# Side-chain swaps in a nanobody against a RelE/StbE family toxin

The target was a bacterial type II toxin-antitoxin system mRNA interferase toxin of the RelE/StbE family.

Target sequence: MVLYKTPSFIRAAKQLIKKNPYISNDFKNTLEKLAEDPFDAQLKTHKLKGRLFGSYACSVNYEIRIIFQLIKDDDKREKIILFEGIGTHDNVY

Starting nanobody, numbered sequentially rather than by an antibody scheme: QVQLQESGGGLVQPGGSLRLSCAASGSIFSNQVMGWYRQAPGKQRELVAAITSIGGVIYADSVKGRFTISRDNAKNTVYLQMNSLKPEDTAVYYCTAYPSYPDRTYWGQGTQVTVSS

Structure prediction before any mutation:
């Protein structure tokens, strides 16, 4: 699994962790689980609707979500995660 | 079925610019990740750039600062603006579309870009 982070995702993640340093471990663990299996039950990954149709959301913790898209690289038989956003439920949906 | 048609390739001198276009038909373009891959002779295809359905962009390190991906959902078209071209950018450039995971990736036929003095 290859992870690609947009500049907007990187900036939002840095700001969120600066404001909420206690989520740093949960964030790291979430990225590790996503790299292993984006549909791991602990992630609570689900498809989004409306303006975010085509994207998925998963949980970092009770409140924090990561928004991403999944694509398949047929040449390398590899899955690619494109990170789009991170934040609280109200801020990312 | 999605059909992808690339255009804009050609021969250009080092330091020059080209703009690739990819017209998509057959599916809902605005909900798809779109991308550009390239393959130089004797090498594996590599990701150049991708743009998400909501406009997030990703670039390979080798092209950052020089290439720009964009999309026009009204025209079902994705673009790759290539500036400061180098001989090592010489490749066939393929447009890609990713309708929905885990569905297969759609590939265009490719357009040749040659950077040579």

All structures and outcomes here came from computational prediction, and none was measured in an experiment.

## Trial 1: V57→Q

With V57→Q in CDR2, the nanobody was expected to be a stronger binder, and this variant became the baseline. The starting design could not be placed reliably on the target, so there were no earlier contacts to compare. The new glutamine only grazed target T6 and P7. A polar amide may have suited this peripheral spot better than hydrophobic valine, but such faint contact explained little.

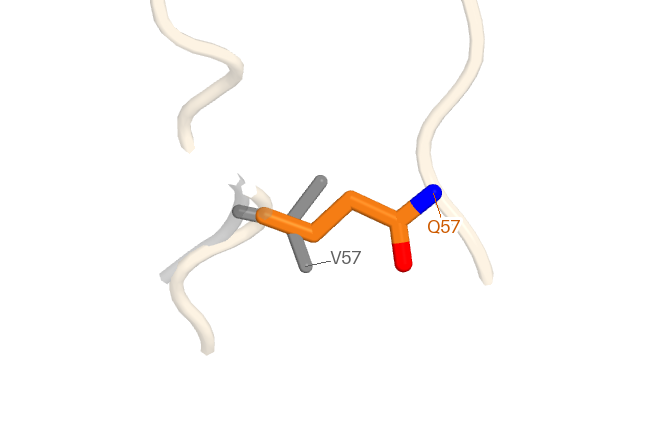
The V57→Q site, with no target residue near enough to draw; close-ups show the old side chain in gray, the new in orange and any target residues in blue. Only one of the repeated predictions is pictured each time, with dashes for its possible hydrogen bonds; the text counts only contacts that most of the models share.

## Trial 2: T52→R/Y98→D

Pairing T52→R in CDR2 with Y98→D in CDR3 gave a design expected to be a far weaker binder, and the baseline stood. Binder T52 had rested against target strand residues L82 and E84, hydrogen bonding to the latter, while binder Y98 had lain against target I71. The variant had no dependable binding pose. Arginine may have been too bulky despite the nearby acid, or aspartate too polar beside isoleucine; the trial could not separate the two.

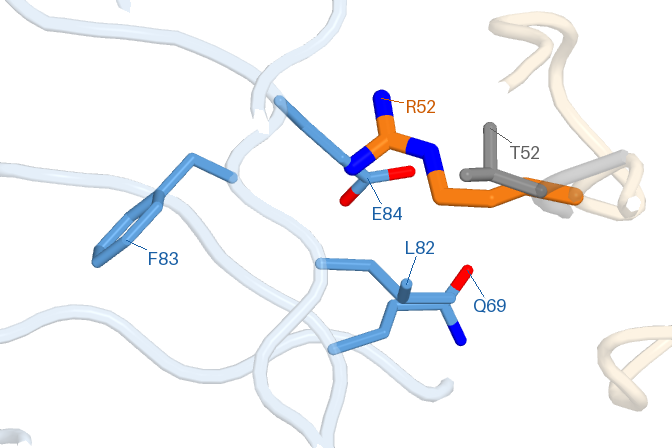
T52→R, with the variant overlaid on the earlier design's pose, beside target Q69, L82, F83 and E84.

## Trial 3: R104→L

The CDR3 swap R104→L left predicted binding about the same and was not kept. Arginine had only brushed target loop residue D74, and leucine found no consistent partner, although binder Y101 gained a hydrogen bond to target K79. A positive charge at this position therefore seemed dispensable.

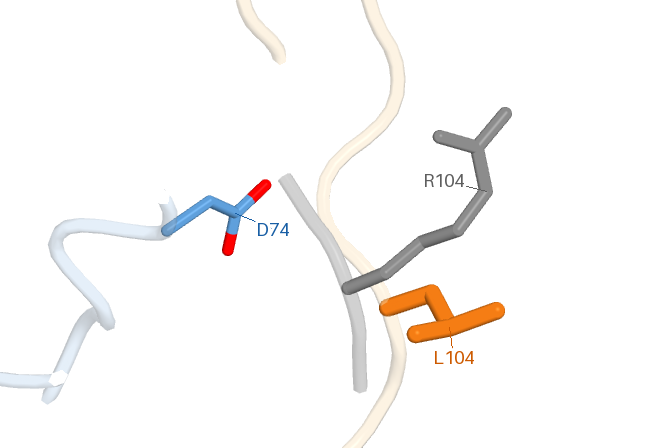
R104→L beside target D74.

## Trial 4: S53→T

A stronger binder was expected from S53→T in CDR2, which joined the baseline. Serine had hydrogen bonded to target Q69 through both its backbone and its side chain. Threonine lost the backbone bond but kept the other, packed against Q69 and added a hydrogen bond to the backbone of target F53. Its extra methyl group probably supplied packing while leaving the hydroxyl available.

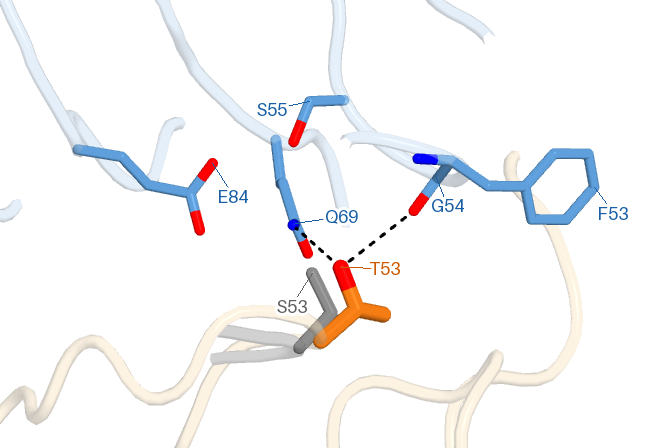
S53→T among target F53, G54, S55, Q69 and E84.

## Trial 5: N31→R/T105→S

N31→R in CDR1 and T105→S in CDR3 were together expected to make a stronger binder, and both were carried forward. Arginine lay against target F53, as asparagine had. Serine preserved threonine's backbone and side-chain hydrogen bonds to target D74 but gave up the one to the backbone of target K72. Elsewhere, binder T53 gained a backbone hydrogen bond to target Q69. Arginine's flat, charged group can interact well with an aromatic ring, but neither swap could be credited alone.

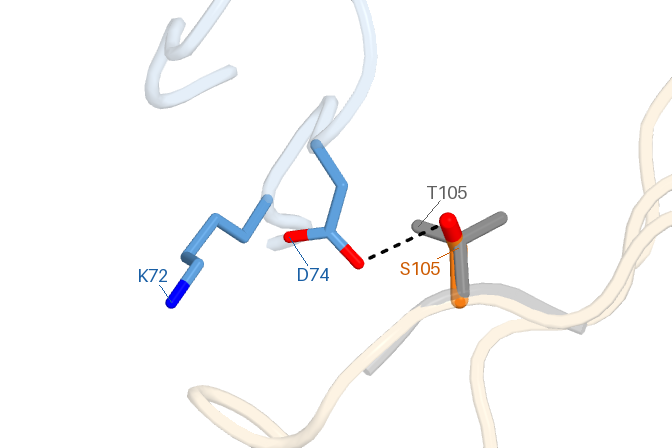
T105→S beside target K72 and D74.

## Trial 6: I58→L

The design carrying I58→L in CDR2 was expected to be a weaker binder and was set aside. Both isomers contacted target Y4, K5, T6 and L82, so their partners did not explain the difference. Binder T53 lost its backbone hydrogen bond to target Q69. Moving the side chain's branch point may have subtly altered how CDR2 fitted.

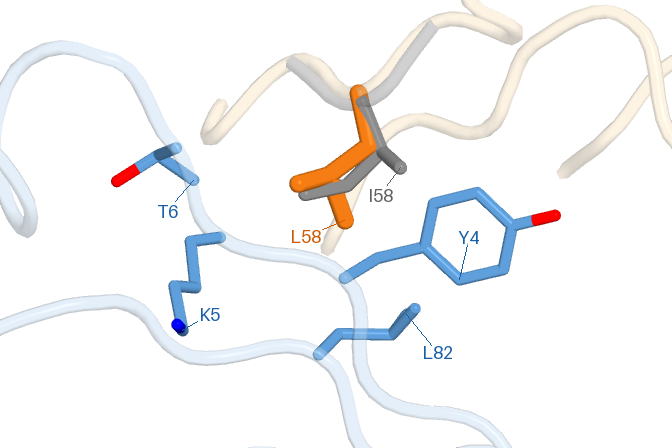
I58→L against target Y4, K5, T6 and L82.

## Trial 7: R104→E

Reversing a CDR3 charge with R104→E yielded a weaker predicted binder, so arginine stayed. Where arginine had skimmed target D74, glutamate pressed against it, bringing two negative charges together. Binder T53 also lost its backbone bond to target Q69. New packing by binder V33, R45 and Y101, against target Q69, D75 and K79 respectively, apparently did not offset the likely repulsion.

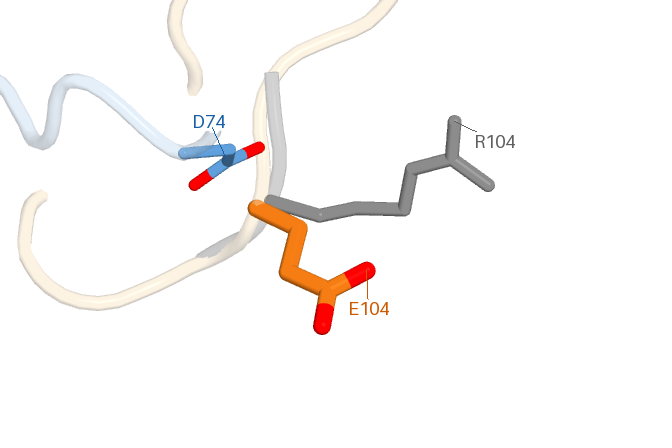
R104→E next to target D74.

## Trial 8: Y98→V

After Y98→V in CDR3, the nanobody was expected to be a much weaker binder, and the swap was dropped. Tyrosine had leaned on target I71, whereas the valine variant could not be positioned with confidence. Valine is hydrophobic but short, which suggested that this site needed the reach or broad face of the ring.

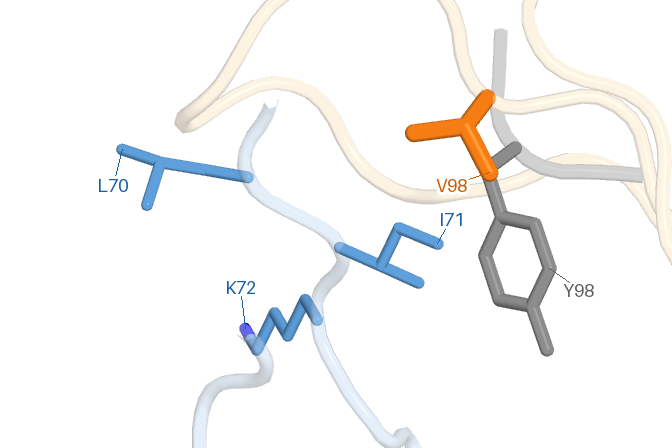
Y98→V near target L70, I71 and K72.

## Trial 9: Y59→H

Y59→H in CDR2 was expected to give a stronger binder and entered the baseline. Tyrosine had made only glancing contact with target Y4, and histidine had no lasting contact at all. Neighbouring binder I58 also stopped packing against target L82. These contacts did not account for the gain.

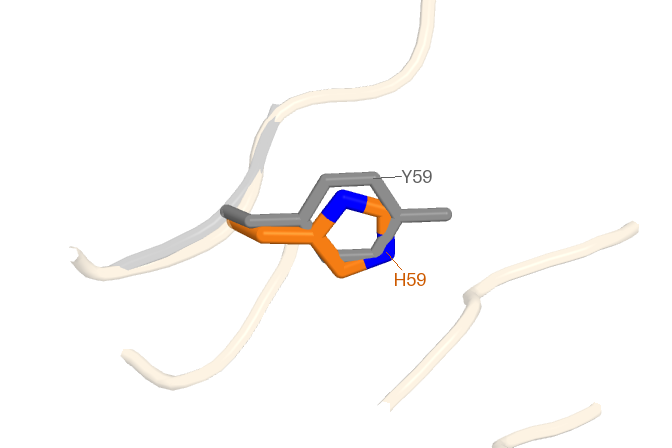
The Y59→H site, with no target residue close enough to be shown.

## Trial 10: Q57→T/I58→L

A far weaker binder was expected from the adjacent CDR2 swaps Q57→T/I58→L, and neither was kept. Threonine, like glutamine, hardly reached target T6 and P7. Leucine retained target Y4 but exchanged K5 and T6 for L82. Binder T53 lost its packing against target Q69, while binder Y101 gained packing against target K79. The pair may have shifted CDR2 along the target's strands, though each swap's share was unresolved.

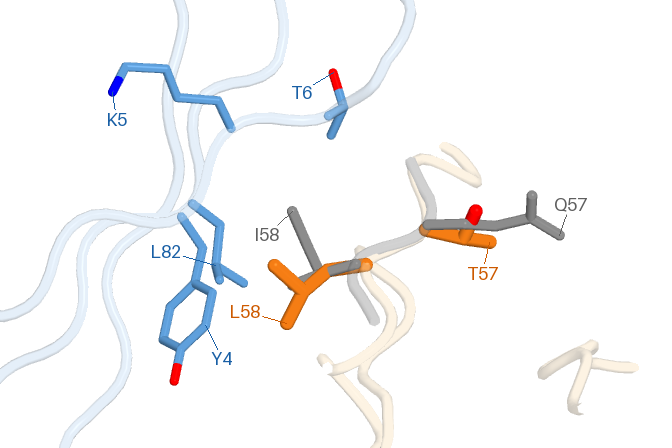
Q57→T/I58→L with target Y4, K5, T6 and L82.

## Trial 11: R104→E

Tried on the baseline that now carried H59, R104→E was again expected to be a weaker binder and was discarded. Glutamate once more replaced arginine's faint contact with a close approach to target D74. This time no contacts changed elsewhere, which strengthened the case for charge repulsion.

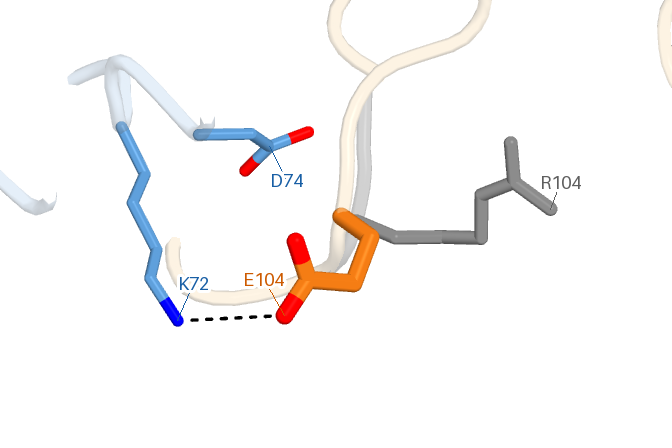
R104→E beside target K72 and D74.

## Trial 12: I54→T/Q57→T

Combining I54→T and Q57→T in CDR2 produced a weaker predicted binder, leaving the baseline unchanged. Binder I54 had packed against target L52 and E84; threonine kept the L52 contact and hydrogen bonded to E84 instead. Binder position 57 remained at the fringe of target T6 and P7. As in trial 10, which shared Q57→T, binder T53 lost its packing against target Q69, hinting at an indirect effect of that swap.

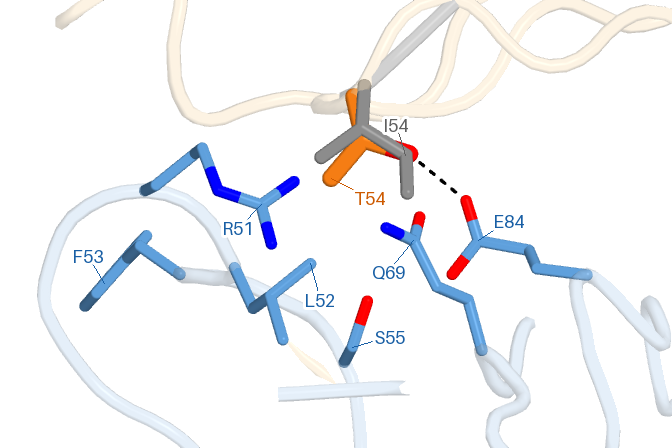
I54→T among target R51, L52, F53, S55, Q69 and E84.

## Trial 13: Y101→M

The CDR3 variant Y101→M was expected to be a weaker binder and was not adopted. Tyrosine had nestled against target F39, L70 and I71, a hydrophobic patch spanning a loop and a strand. Methionine packed only against target K72. Its slim, flexible chain probably could not cover the patch as the ring had.

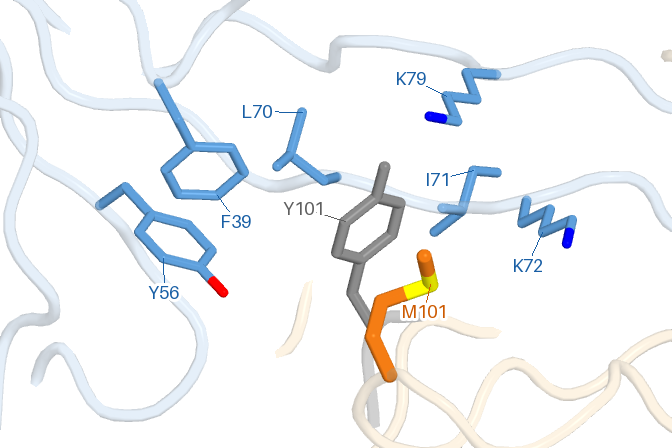
Y101→M with target F39, Y56, L70, I71, K72 and K79.

## Trial 14: R104→K

With R104→K in CDR3, the design was expected to be a comparable binder, and the baseline kept arginine. Lysine preserved both the positive charge and the marginal contact with target D74. Alongside the leucine and glutamate results, this suggested a fairly tolerant position where negative charge was the main liability.

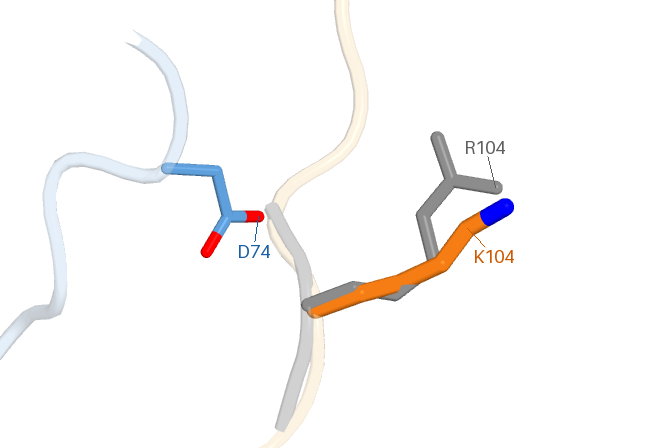
R104→K near target D74.

## Trial 15: I58→L

On the current baseline, I58→L alone was again expected to make a weaker binder, so isoleucine remained. Leucine kept the contacts with target Y4, K5 and T6 and even added L82. The hydrogen bond lost in trial 6 was unaffected here, leaving side-chain shape as a plausible common cause. The decline was smaller than in trial 10, implying that Q57→T had added to that loss.

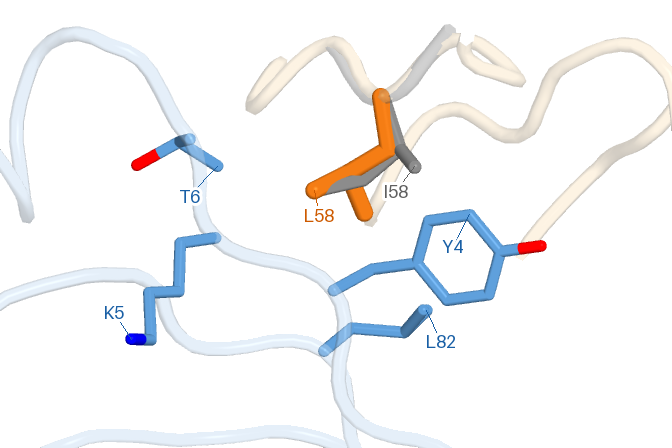
I58→L beside target Y4, K5, T6 and L82.

## Trial 16: I54→T

Predicted binding was essentially unchanged by I54→T alone in CDR2, and the swap was not carried forward. Contact with target L52 persisted, while packing against target E84 gave way to a hydrogen bond, apparently an even trade. This pointed to Q57→T, alone or in combination, as the source of the loss in trial 12.

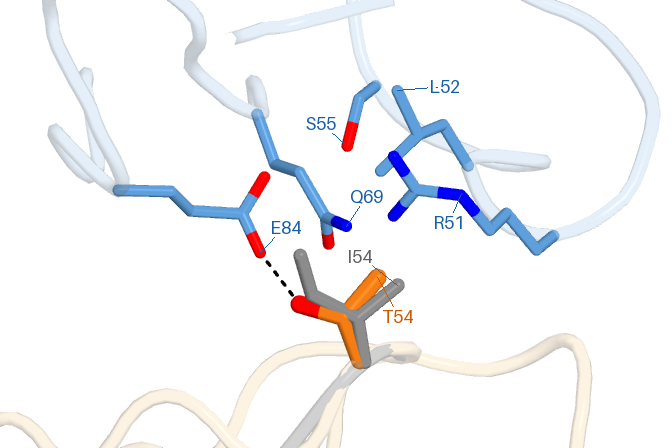
I54→T with target R51, L52, S55, Q69 and E84.

## Trial 17: R31→L/R104→L

Replacing arginines in CDR1 and CDR3 through R31→L/R104→L was expected to give a much weaker binder, and the baseline held. Binder position 31 lost its contact with target F53, while position 104 went from brushing target D74 to packing against K72 and D74. Binder T52 lost its packing against target L82, and binder T53 lost both its bond to the target F53 backbone and its own backbone bond to target Q69.

Binder Q32, V33 and Y101 gained packing against target G54, Q69 and K79 respectively, without compensating. R31→L was the likelier cause, since R104→L had been neutral, but that result came from an earlier baseline.

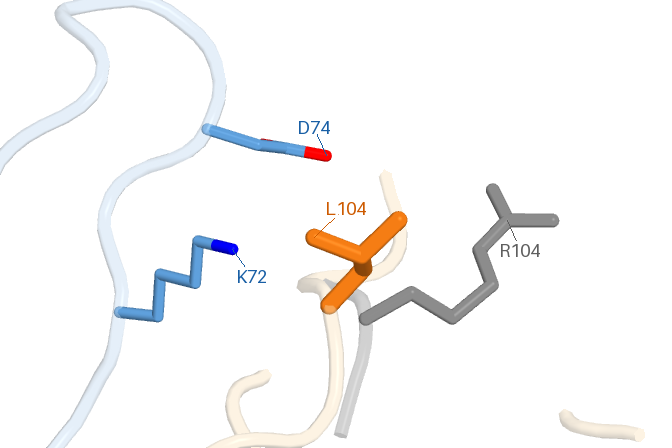
R104→L next to target K72 and D74.

## Trial 18: Y98→I

Y98→I in CDR3 led to a far weaker predicted binder and was rejected. Isoleucine still contacted target I71, but binder framework residue Y37 lost its hydrogen bond and packing with target D73, and binder T52 lost its packing against target Q69. Binder V33 and I58 gained contact with target L82, and binder Y101 formed a backbone-to-backbone hydrogen bond with target L70. These scattered changes suggested that the tyrosine had helped set the whole nanobody's orientation.

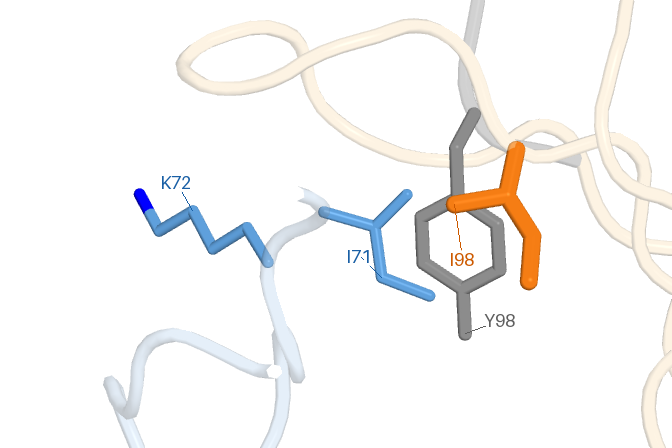
Y98→I beside target I71 and K72.

## Trial 19: S105→N

A weaker binder was expected from S105→N in CDR3, so serine was retained. Asparagine kept the backbone hydrogen bond to target D74, but its side chain merely packed against that residue and bonded to the backbone of target K72 instead. Binder V33 gained packing against target Q69 and L82, as did binder Y101 against target K79. The loss may have reflected the missing hydroxyl bond to target D74, which both serine and threonine had supplied.

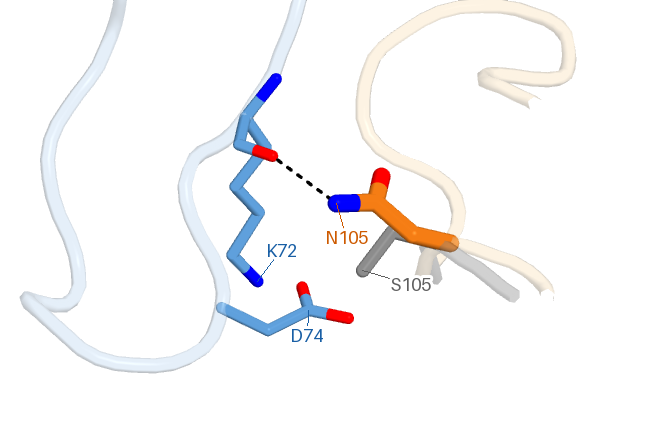
S105→N near target K72 and D74.

## Final design: N31→R/S53→T/V57→Q/Y59→H/T105→S

The best design was the baseline established in trial 9. It was expected to be a far stronger binder than the starting nanobody, and its interface was predicted with moderate confidence.

Final sequence: QVQLQESGGGLVQPGGSLRLSCAASGSIFSRQVMGWYRQAPGKQRELVAAITTIGGQIHADSVKGRFTISRDNAKNTVYLQMNSLKPEDTAVYYCTAYPSYPDRSYWGQGTQVTVSS

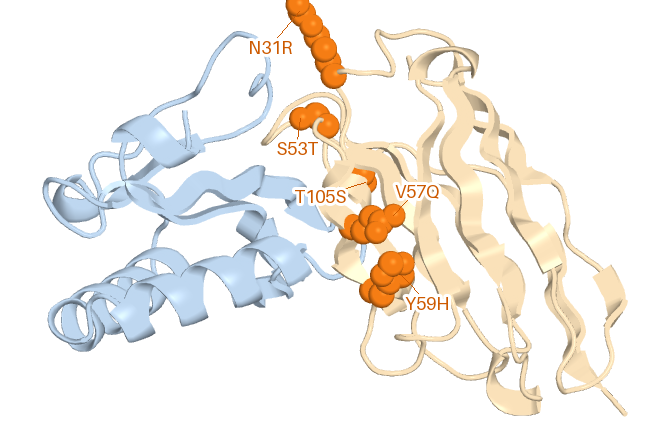
The whole final complex, with the target in pale blue, the binder in pale orange and the side chains that differ from the start as orange spheres.

## What this target wanted from a binder

In CDR3, the predictions favored aromatic side chains against the target's hydrophobic surface: binder Y98 on target I71, and binder Y101 across target F39, L70 and I71. A small hydroxyl side chain at binder position 105 suited target D74.

In CDR2, they favored compact hydrogen-bonding residues, with binder T52 engaging target E84 and binder T53 engaging target Q69 and the F53 backbone. Isoleucine was preferred to leucine at binder position 58, against target Y4, K5 and T6, whereas binder position 54 accepted isoleucine or threonine. Binder Q57 and H59 were favored despite little direct contact.

In CDR1, the favored design placed R31 against target F53, although that arginine's contribution was never isolated, and V33 against target I71. Binder framework residues Y37, R45 and L47 met target D73, K76 and Y4 respectively; like V33, they were never swapped.

The predictions argued against smaller aliphatic residues at binder position 98, methionine at 101, glutamate at 104, asparagine at 105 and, less directly, threonine at 57 and leucine at 31. Added packing alone was a poor guide, since several designs gained contacts and were still expected to be weaker binders.